User: The target is a transcription elongation factor from Gammaproteobacteria, or one domain of it, and the binder is a nanobody.

Target: MVDRLPNDQSRVYFGAWVTVEDEAGEEQCYRLVGADEFDLSKGYLSINSPLARALIGKYLDDEVSVNTPEGWKVYGITGIRYEELNADK

Starting binder: EVQLLESGGGEVQPGGSLRLSCAASGFTIRLFIVSWYRQAPGKQREWVSVIWRSGLTFYAESVKGRFTISRDNAKNTLYLQMSSLRAEDTAVYYCAKREHDGGVKYTYWGQGTLVTVKP

Co-folded model of the target and the binder:
Amino acid sequence: MVDRLPNDQSRVYFGAWVTVEDEAGEEQCYRLVGADEFDLSKGYLSINSPLARALIGKYLDDEVSVNTPEGWKVYGITGIRYEELNADK
Amino acid sequence: EVQLLESGGGEVQPGGSLRLSCAASGFTIRLFIVSWYRQAPGKQREWVSVIWRSGLTFYAESVKGRFTISRDNAKNTLYLQMSSLRAEDTAVYYCAKREHDGGVKYTYWGQGTLVTVKP
């Protein structure tokens, strides 16, 4: 999907590392990846997941609500980071 | 350029009250998530409270019910109203704003304001 850094790196796209803050001030960081790369132990969140779908297109400091099995959860977006595409070369 | 300037700290008796201010420049405070943190001597900086863009507010358990975060959008200023202060609230208090430079997470901090609650 993204072959290069997005023009607007303050907005969430495929491949972003996104930091979210919950109501207790706890931060979690996820990378939005394809469904075949999903691995929560590495922080890789499937682009098709409810959380990723809520995050796509949002900006830094936006808020999202996600319906989970434990009820609605709200998050604030506190960080968006893109790795350089050729960092492993 | 983003700048944050805390004020309102001072010395207070247990059970007393203080109101901290954080004057913001270089950004519109209403449009961003802004937070208070504190650092007691010899300890790591800890999260205290946050106000989100929508106006939702959240607090650390240790201050819930005693501290109130607010903002005055016309003055571009963040506040922390502290009441029922205790010795363990003694710390340097900082306001904070996240940066979105795309490659590196960065937090803008103020210089801090000292709150001392007498034993």
């Amino acid at each position: 999907m993204v072959d290069r850094l997005p023009n607007d790196q303050s907005r969430v796209y495929f491949g972003a590392w996104v930091t979210v803050e919950d109501e207790a001030g706890e931060e979690q960081c996820y990378r939005l990846v394809g469904a075949d790369e999903f691995d929560l132990s590495k922080g890789y969140l499937s682009i098709n997941s409810p959380l990723a779908r809520a995050l796509i297109g949002k900006y830094l400091d936006d808020e999202v609500s996600v319906n989970t099995p434990e009820g609605w959860k709200v998050y604030g977006i506190t960080g968006i980071r893109y790795e350089e595409l050729n960092a492993d070369k | 350029e983003v700048q944050l300037l805390e004020s309102g700290g001072g010395e207070v008796q247990p059970g007393g009250s203080l109101r901290l201010s954080c004057a913001a420049s270089g950004f519109t405070i209403r449009l961003f998530i802004v937070s208070w943190y504190r650092q007691a001597p010899g300890k790591q900086r800890e999260w205290v409270s946050v106000i989100w863009r929508s106006g939702l507010t959240f607090y650390a358990e240790s201050v819930k019910g005693r501290f109130t975060i607010s903002r005055d959008n016309a003055k571009n200023t963040l506040y922390l109203q502290m009441s029922s202060l205790r010795a363990e609230d003694t710390a340097v208090y900082y306001c904070a704003k996240r940066e979105h430079d795309g490659g590196v997470k960065y937090t803008y901090w103020g210089q801090g304001t000292l709150v001392t609650v007498k034993p």

What is the site like?

Model: It is an acidic surface formed mostly by strands. The target's Glu27, Asp61, Asp62 and Glu63 lie near an uncharged stretch from Val74 to Thr78. Numbering is sequential along each chain, with no antibody scheme. All structures and binding outcomes here are computed predictions, not measurements.

User: The binder's Gly103, in CDR3, grazes the target's Gln9, Arg81 and Tyr82. Does tyrosine in place of Gly103 tighten or loosen the modelled complex?

Model: Neither; it is about unchanged. The ring makes only glancing contacts, though the binder's Arg98 gains a salt bridge to the target's Glu21. The parent sequence, meaning the best design so far, stays as it is.

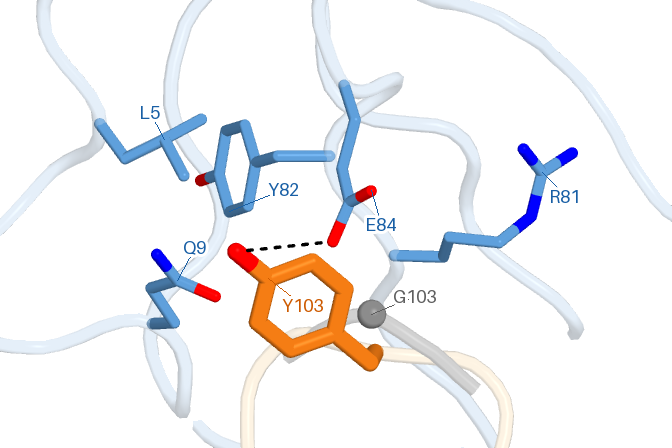
Tyrosine (orange) in place of Gly103 (gray), with the target's Leu5, Gln9, Arg81 and Tyr82 in blue. Throughout, dashed lines are the polar contacts of just the one model drawn; the text goes by what most predictions agree on, which may be fewer bonds.

User: In CDR1, Ile33 rests against the target's Asp61 and Gly76, with a backbone hydrogen bond to Asp61. Does asparagine in its place disrupt association?

Model: Yes, predicted association is disrupted. No reliable pose emerges, but the loss of nonpolar packing may be responsible.

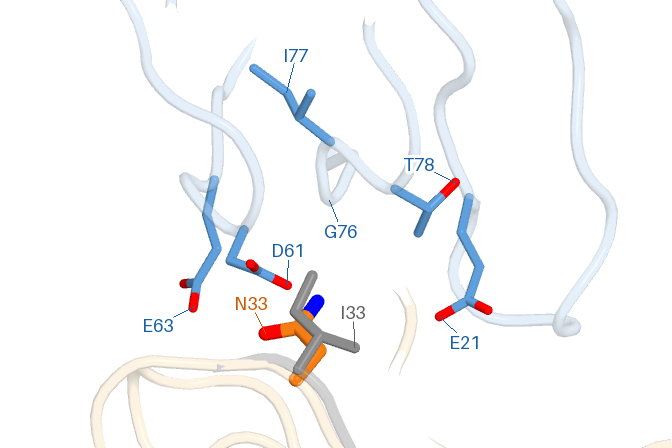
Asparagine in place of Ile33, overlaid on the parent pose near the target's Asp61 and Gly76.

User: The binder's Arg98 pairs with the target's Glu27 and touches its Thr78. Can you tell me whether histidine in place of Arg98 damages the interface?

Model: Yes, binding likely suffers. The mutant's placement is uncertain; histidine is shorter and mostly neutral, so it probably cannot keep the salt bridge.

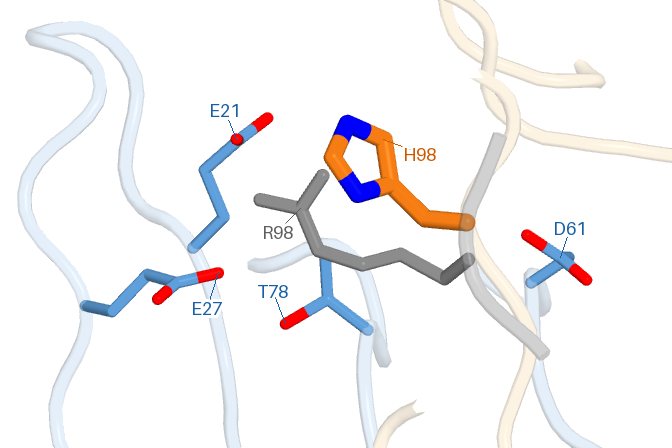
Histidine in place of Arg98, overlaid on the parent pose near the target's Glu27 and Thr78.

User: His100 in CDR3 leans on the target's Leu60. Does glutamine in its place tighten or loosen the complex?

Model: It tightens the modelled complex, and this mutant becomes the parent sequence. Gln100 lies against the target's Ile80 and hydrogen-bonds to its backbone, suggesting that a flexible amide suits this strand.

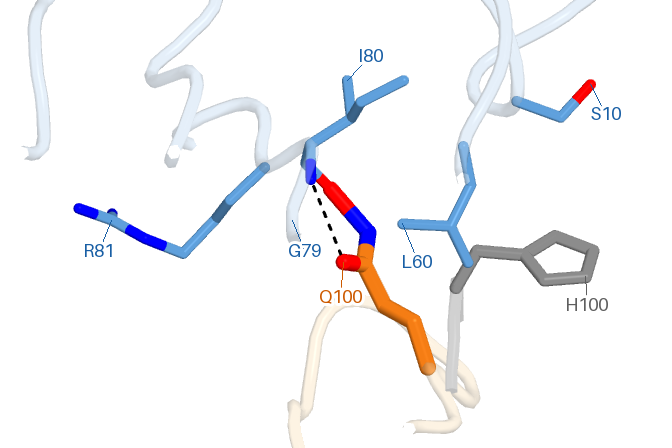
Glutamine in place of His100, with the target's Leu60 and Ile80.

User: Trp52 in CDR2 hydrogen-bonds to the target's Glu21 and covers its Glu63 and Val74 to Gly76, while the binder's Val104 has no steady partner. Do phenylalanine in place of Trp52 and glutamate in place of Val104 disrupt association?

Model: No, predicted association is promoted, and both are carried forward. Phe52 keeps the packing without the hydrogen bond, Glu104 brushes the target's Arg81, and the binder's Leu56 and Phe58 now reach the target's Val74. The smaller ring may let CDR2 settle closer, but neither replacement can be credited alone.

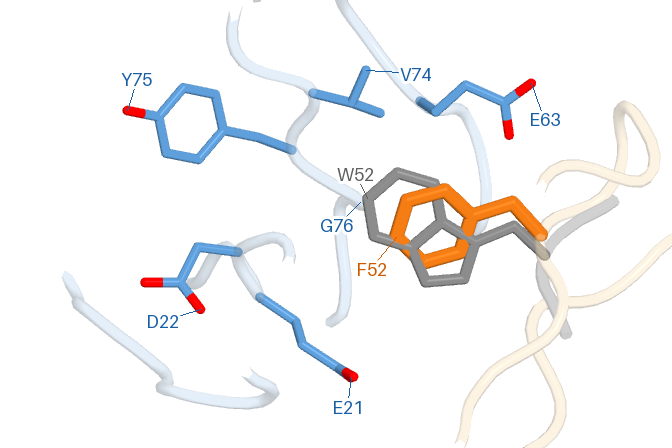
Phenylalanine in place of Trp52, with the target's Glu63, Val74, Tyr75 and Gly76.

User: The binder's Gln100 now contacts the target's Gly79 and Ile80. Would tryptophan in its place damage the interface?

Model: Yes, binding is expected to suffer. Tryptophan keeps the hydrogen bond to the target's Ile80 backbone but shifts its packing to Leu60, perhaps because it is too bulky to lie along the strand.

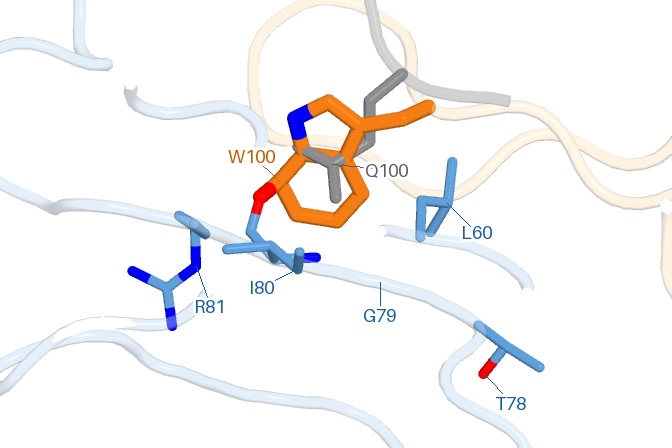
Tryptophan in place of Gln100, with the target's Leu60, Gly79 and Ile80.

User: The binder's Ile33 sits on the target's Asp61 and Gly76, and Glu104 skims the target's Arg81. Do histidine in place of Ile33 and aspartate in place of Glu104 tighten or loosen the complex?

Model: They greatly loosen the modelled complex. His33 adds hydrogen bonds to the target's Glu21 and Asp61 and trades Gly76 for Thr78, while Asp104 has no lasting contact. The lost packing may outweigh the new bonds, though either replacement could be responsible.

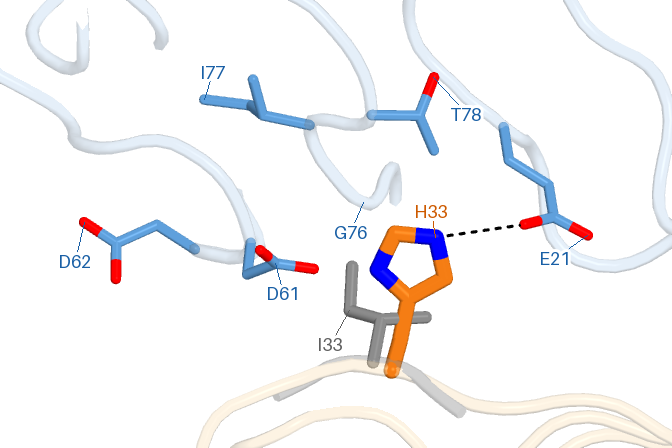
Histidine in place of Ile33, with the target's Glu21, Asp61, Gly76 and Thr78.

User: Ser54 in CDR2 hydrogen-bonds to the target's Glu63 through both side chain and backbone. Does glycine in its place disrupt association?

Model: Yes, predicted association is severely disrupted, with no dependable pose. Glycine removes the hydroxyl and probably makes the loop floppier.

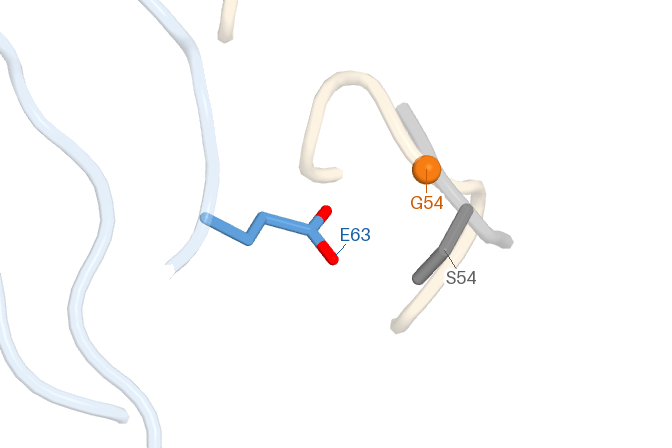
Glycine in place of Ser54, with the target's Glu63.

User: The binder's Phe32 touches the target's Asp61, and Phe58 touches the target's Glu23 and Val74. Would tyrosine in place of Phe32 and lysine in place of Phe58 damage the interface?

Model: Yes, predicted binding suffers badly, and the arrangement is unresolved. Lysine may substitute poorly for a ring against the target's Val74, but the two effects cannot be separated.

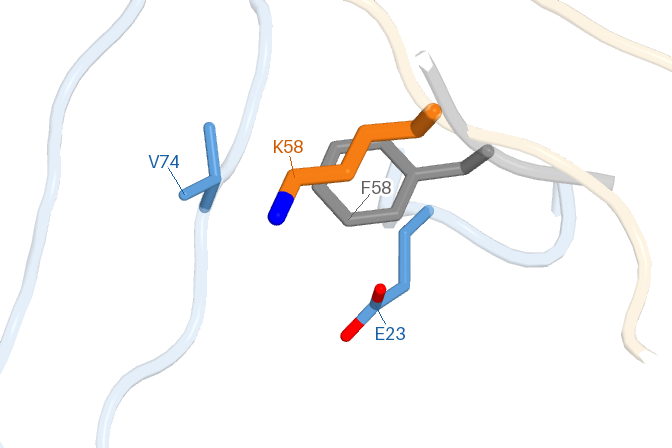
Lysine in place of Phe58, with the target's Glu23 and Val74.

User: Does threonine in place of Gln100, which lies along the target's Gly79 and Ile80, tighten or loosen the complex?

Model: It loosens the modelled complex sharply. There is no trustworthy structure, but threonine may be too short to reach the target's backbone.

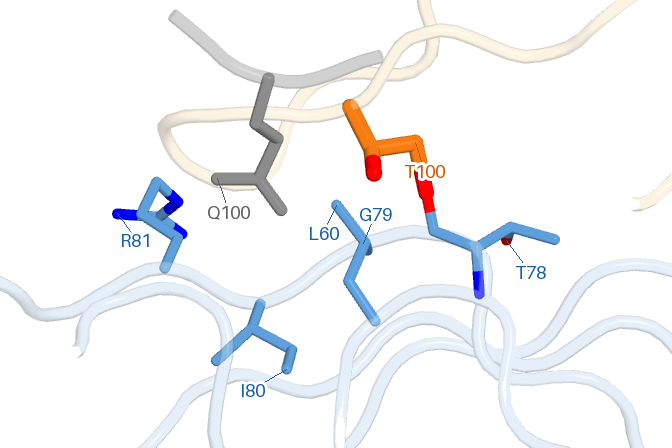
Threonine in place of Gln100, with the target's Gly79 and Ile80.

User: Lys105 in CDR3 forms a salt bridge with the target's Glu27. Does asparagine in its place disrupt association?

Model: No, predicted association is strongly promoted, giving a new parent sequence. Asn105 meets the target's Gly79 and hydrogen-bonds to its Ile80 backbone. The binder's Gln100 stops packing against Ile80, gaining contact with the target's Ser10 and a bond to its Gln9 backbone. This network appears to be worth more than the salt bridge.

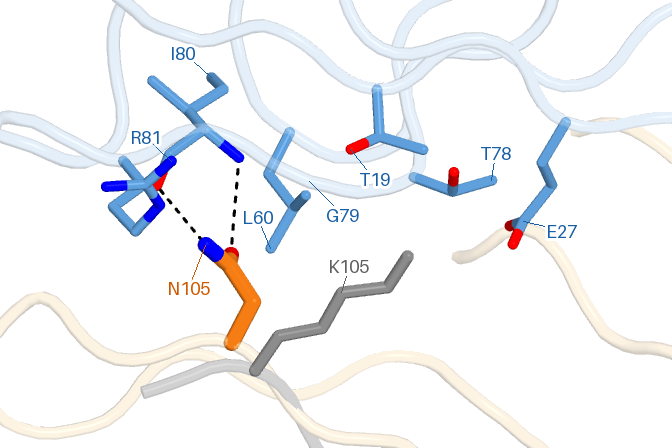
Asparagine in place of Lys105, with the target's Glu27, Gly79 and Ile80.

User: Would asparagine in place of Phe32, whose ring rests on the target's Asp61, damage the interface?

Model: Yes, binding is expected to suffer heavily. The mutant cannot be placed with confidence; a short polar side chain probably offers too little packing surface.

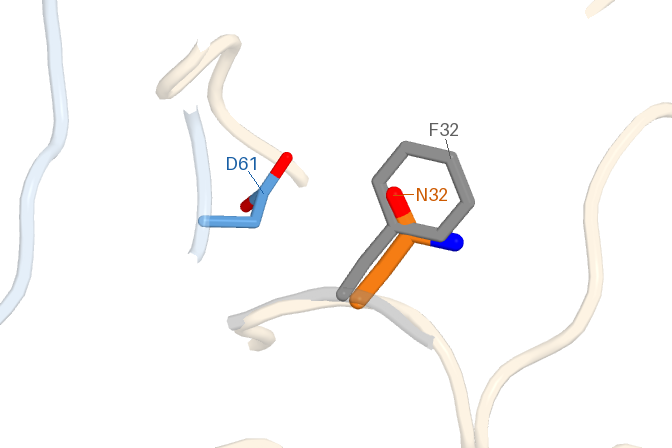
Asparagine in place of Phe32, overlaid on the parent pose near the target's Asp61.

User: The binder's Gly103 now lightly touches the target's Gln9, Ile80 and Arg81. Does methionine in its place tighten or loosen the complex?

Model: It greatly loosens the modelled complex. Methionine only grazes the target's Gln9, which does little to explain the drop. Since tyrosine is tolerated in the starting binder, the altered CDR3 may be less accommodating.

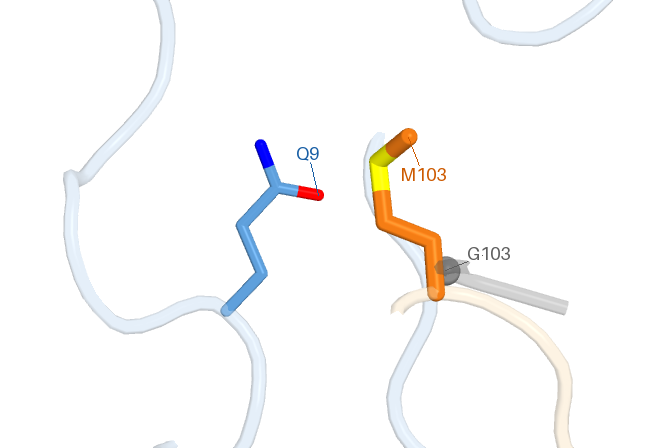
Methionine in place of Gly103, with the target's Gln9.

User: Val50 in CDR2 just reaches the target's Glu21. Does isoleucine in place of Val50, with alanine in place of that same Gly103, disrupt association?

Model: Yes, predicted association is severely disrupted. Ile50 presses on the target's Glu21, which loses its hydrogen bond with the binder's Trp47. Ala103 brushes the target's Arg81, and the binder's Gln100 loses its bond to the target's Gln9 and its packing against Ser10. Either disturbance could matter.

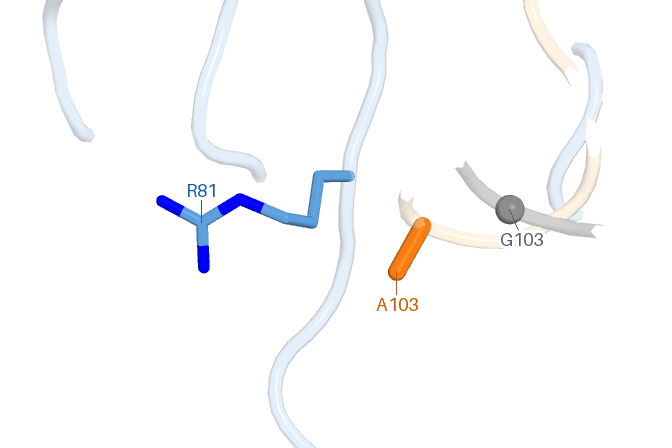
Alanine in place of Gly103, with the parent overlaid on the mutant's pose near the target's Arg81.

User: Arg53 in CDR2 touches the target's Asp61 and pairs with its Asp62. Would tyrosine in place of both Arg53 and Val50, beside the target's Glu21, damage the interface?

Model: Yes, predicted binding suffers greatly, and no clear pose results. A lost salt bridge and crowding at position 50 are both plausible causes.

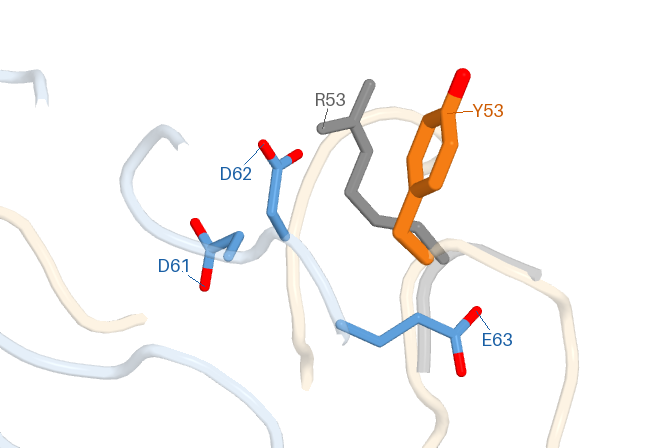
Tyrosine in place of Arg53, with the target's Asp61, Asp62 and Glu63.

User: Does arginine in place of Phe32, against the target's Asp61, tighten or loosen the complex?

Model: Neither; the modelled complex is about the same, so Phe32 stays. Arginine keeps the packing and adds a salt bridge to Asp61, which together may make up for the ring.

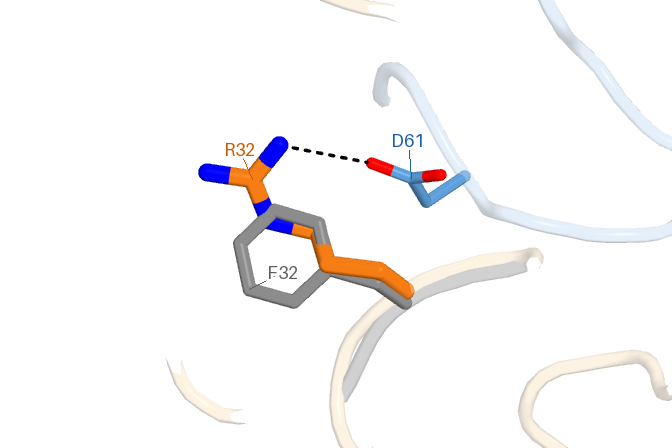
Arginine in place of Phe32, with the target's Asp61.

User: Does leucine in place of Ile33, on the target's Asp61 and Gly76, disrupt association?

Model: Yes, predicted association is disrupted. Leucine makes the same contacts, so they do not explain the result; isoleucine's particular branching may fit better.

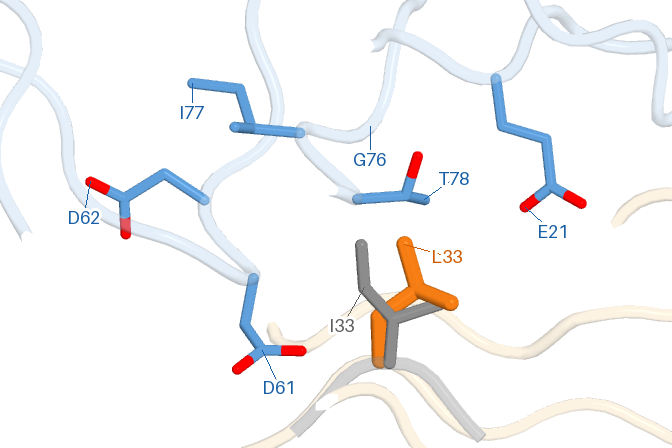
Leucine in place of Ile33, with the target's Asp61 and Gly76.

User: Which design is best overall, and what does this target want?

Model: The design with Phe52, Gln100, Glu104 and Asn105, which is predicted to bind far better than the start.

Its sequence: EVQLLESGGGEVQPGGSLRLSCAASGFTIRLFIVSWYRQAPGKQREWVSVIFRSGLTFYAESVKGRFTISRDNAKNTLYLQMSSLRAEDTAVYYCAKREQDGGENYTYWGQGTLVTVKP

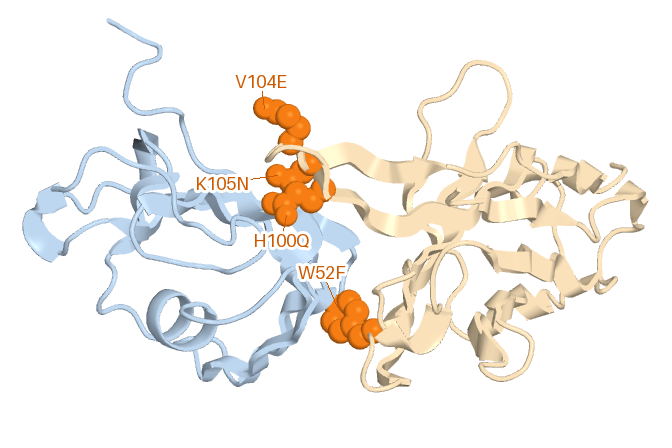
The whole complex, with the target pale blue, the binder pale orange and the changed side chains as orange spheres.

In CDR3, the predictions favor amides at binder positions 100 and 105 that bond to the target's backbone around Gln9 and Ile80. Facing the target's acids, they favor Arg98 for Glu21 and Glu27, Ser54 for Glu63, and probably Arg53 for Asp62.

For packing, they favor isoleucine at binder position 33 and phenylalanine or arginine at 32. The binder's Phe52, Leu56 and Phe58 form a nonpolar cluster on the target's Val74, and framework Trp47 covers the target's Ala24 and Gly25.

They argue against polar residues or leucine at 33, asparagine at 32, rings or threonine at 100, and enlarging Gly103 in the final loop. Positive charge is not automatically an advantage on this acidic site, since neutral asparagine at 105 is predicted to do far better than lysine.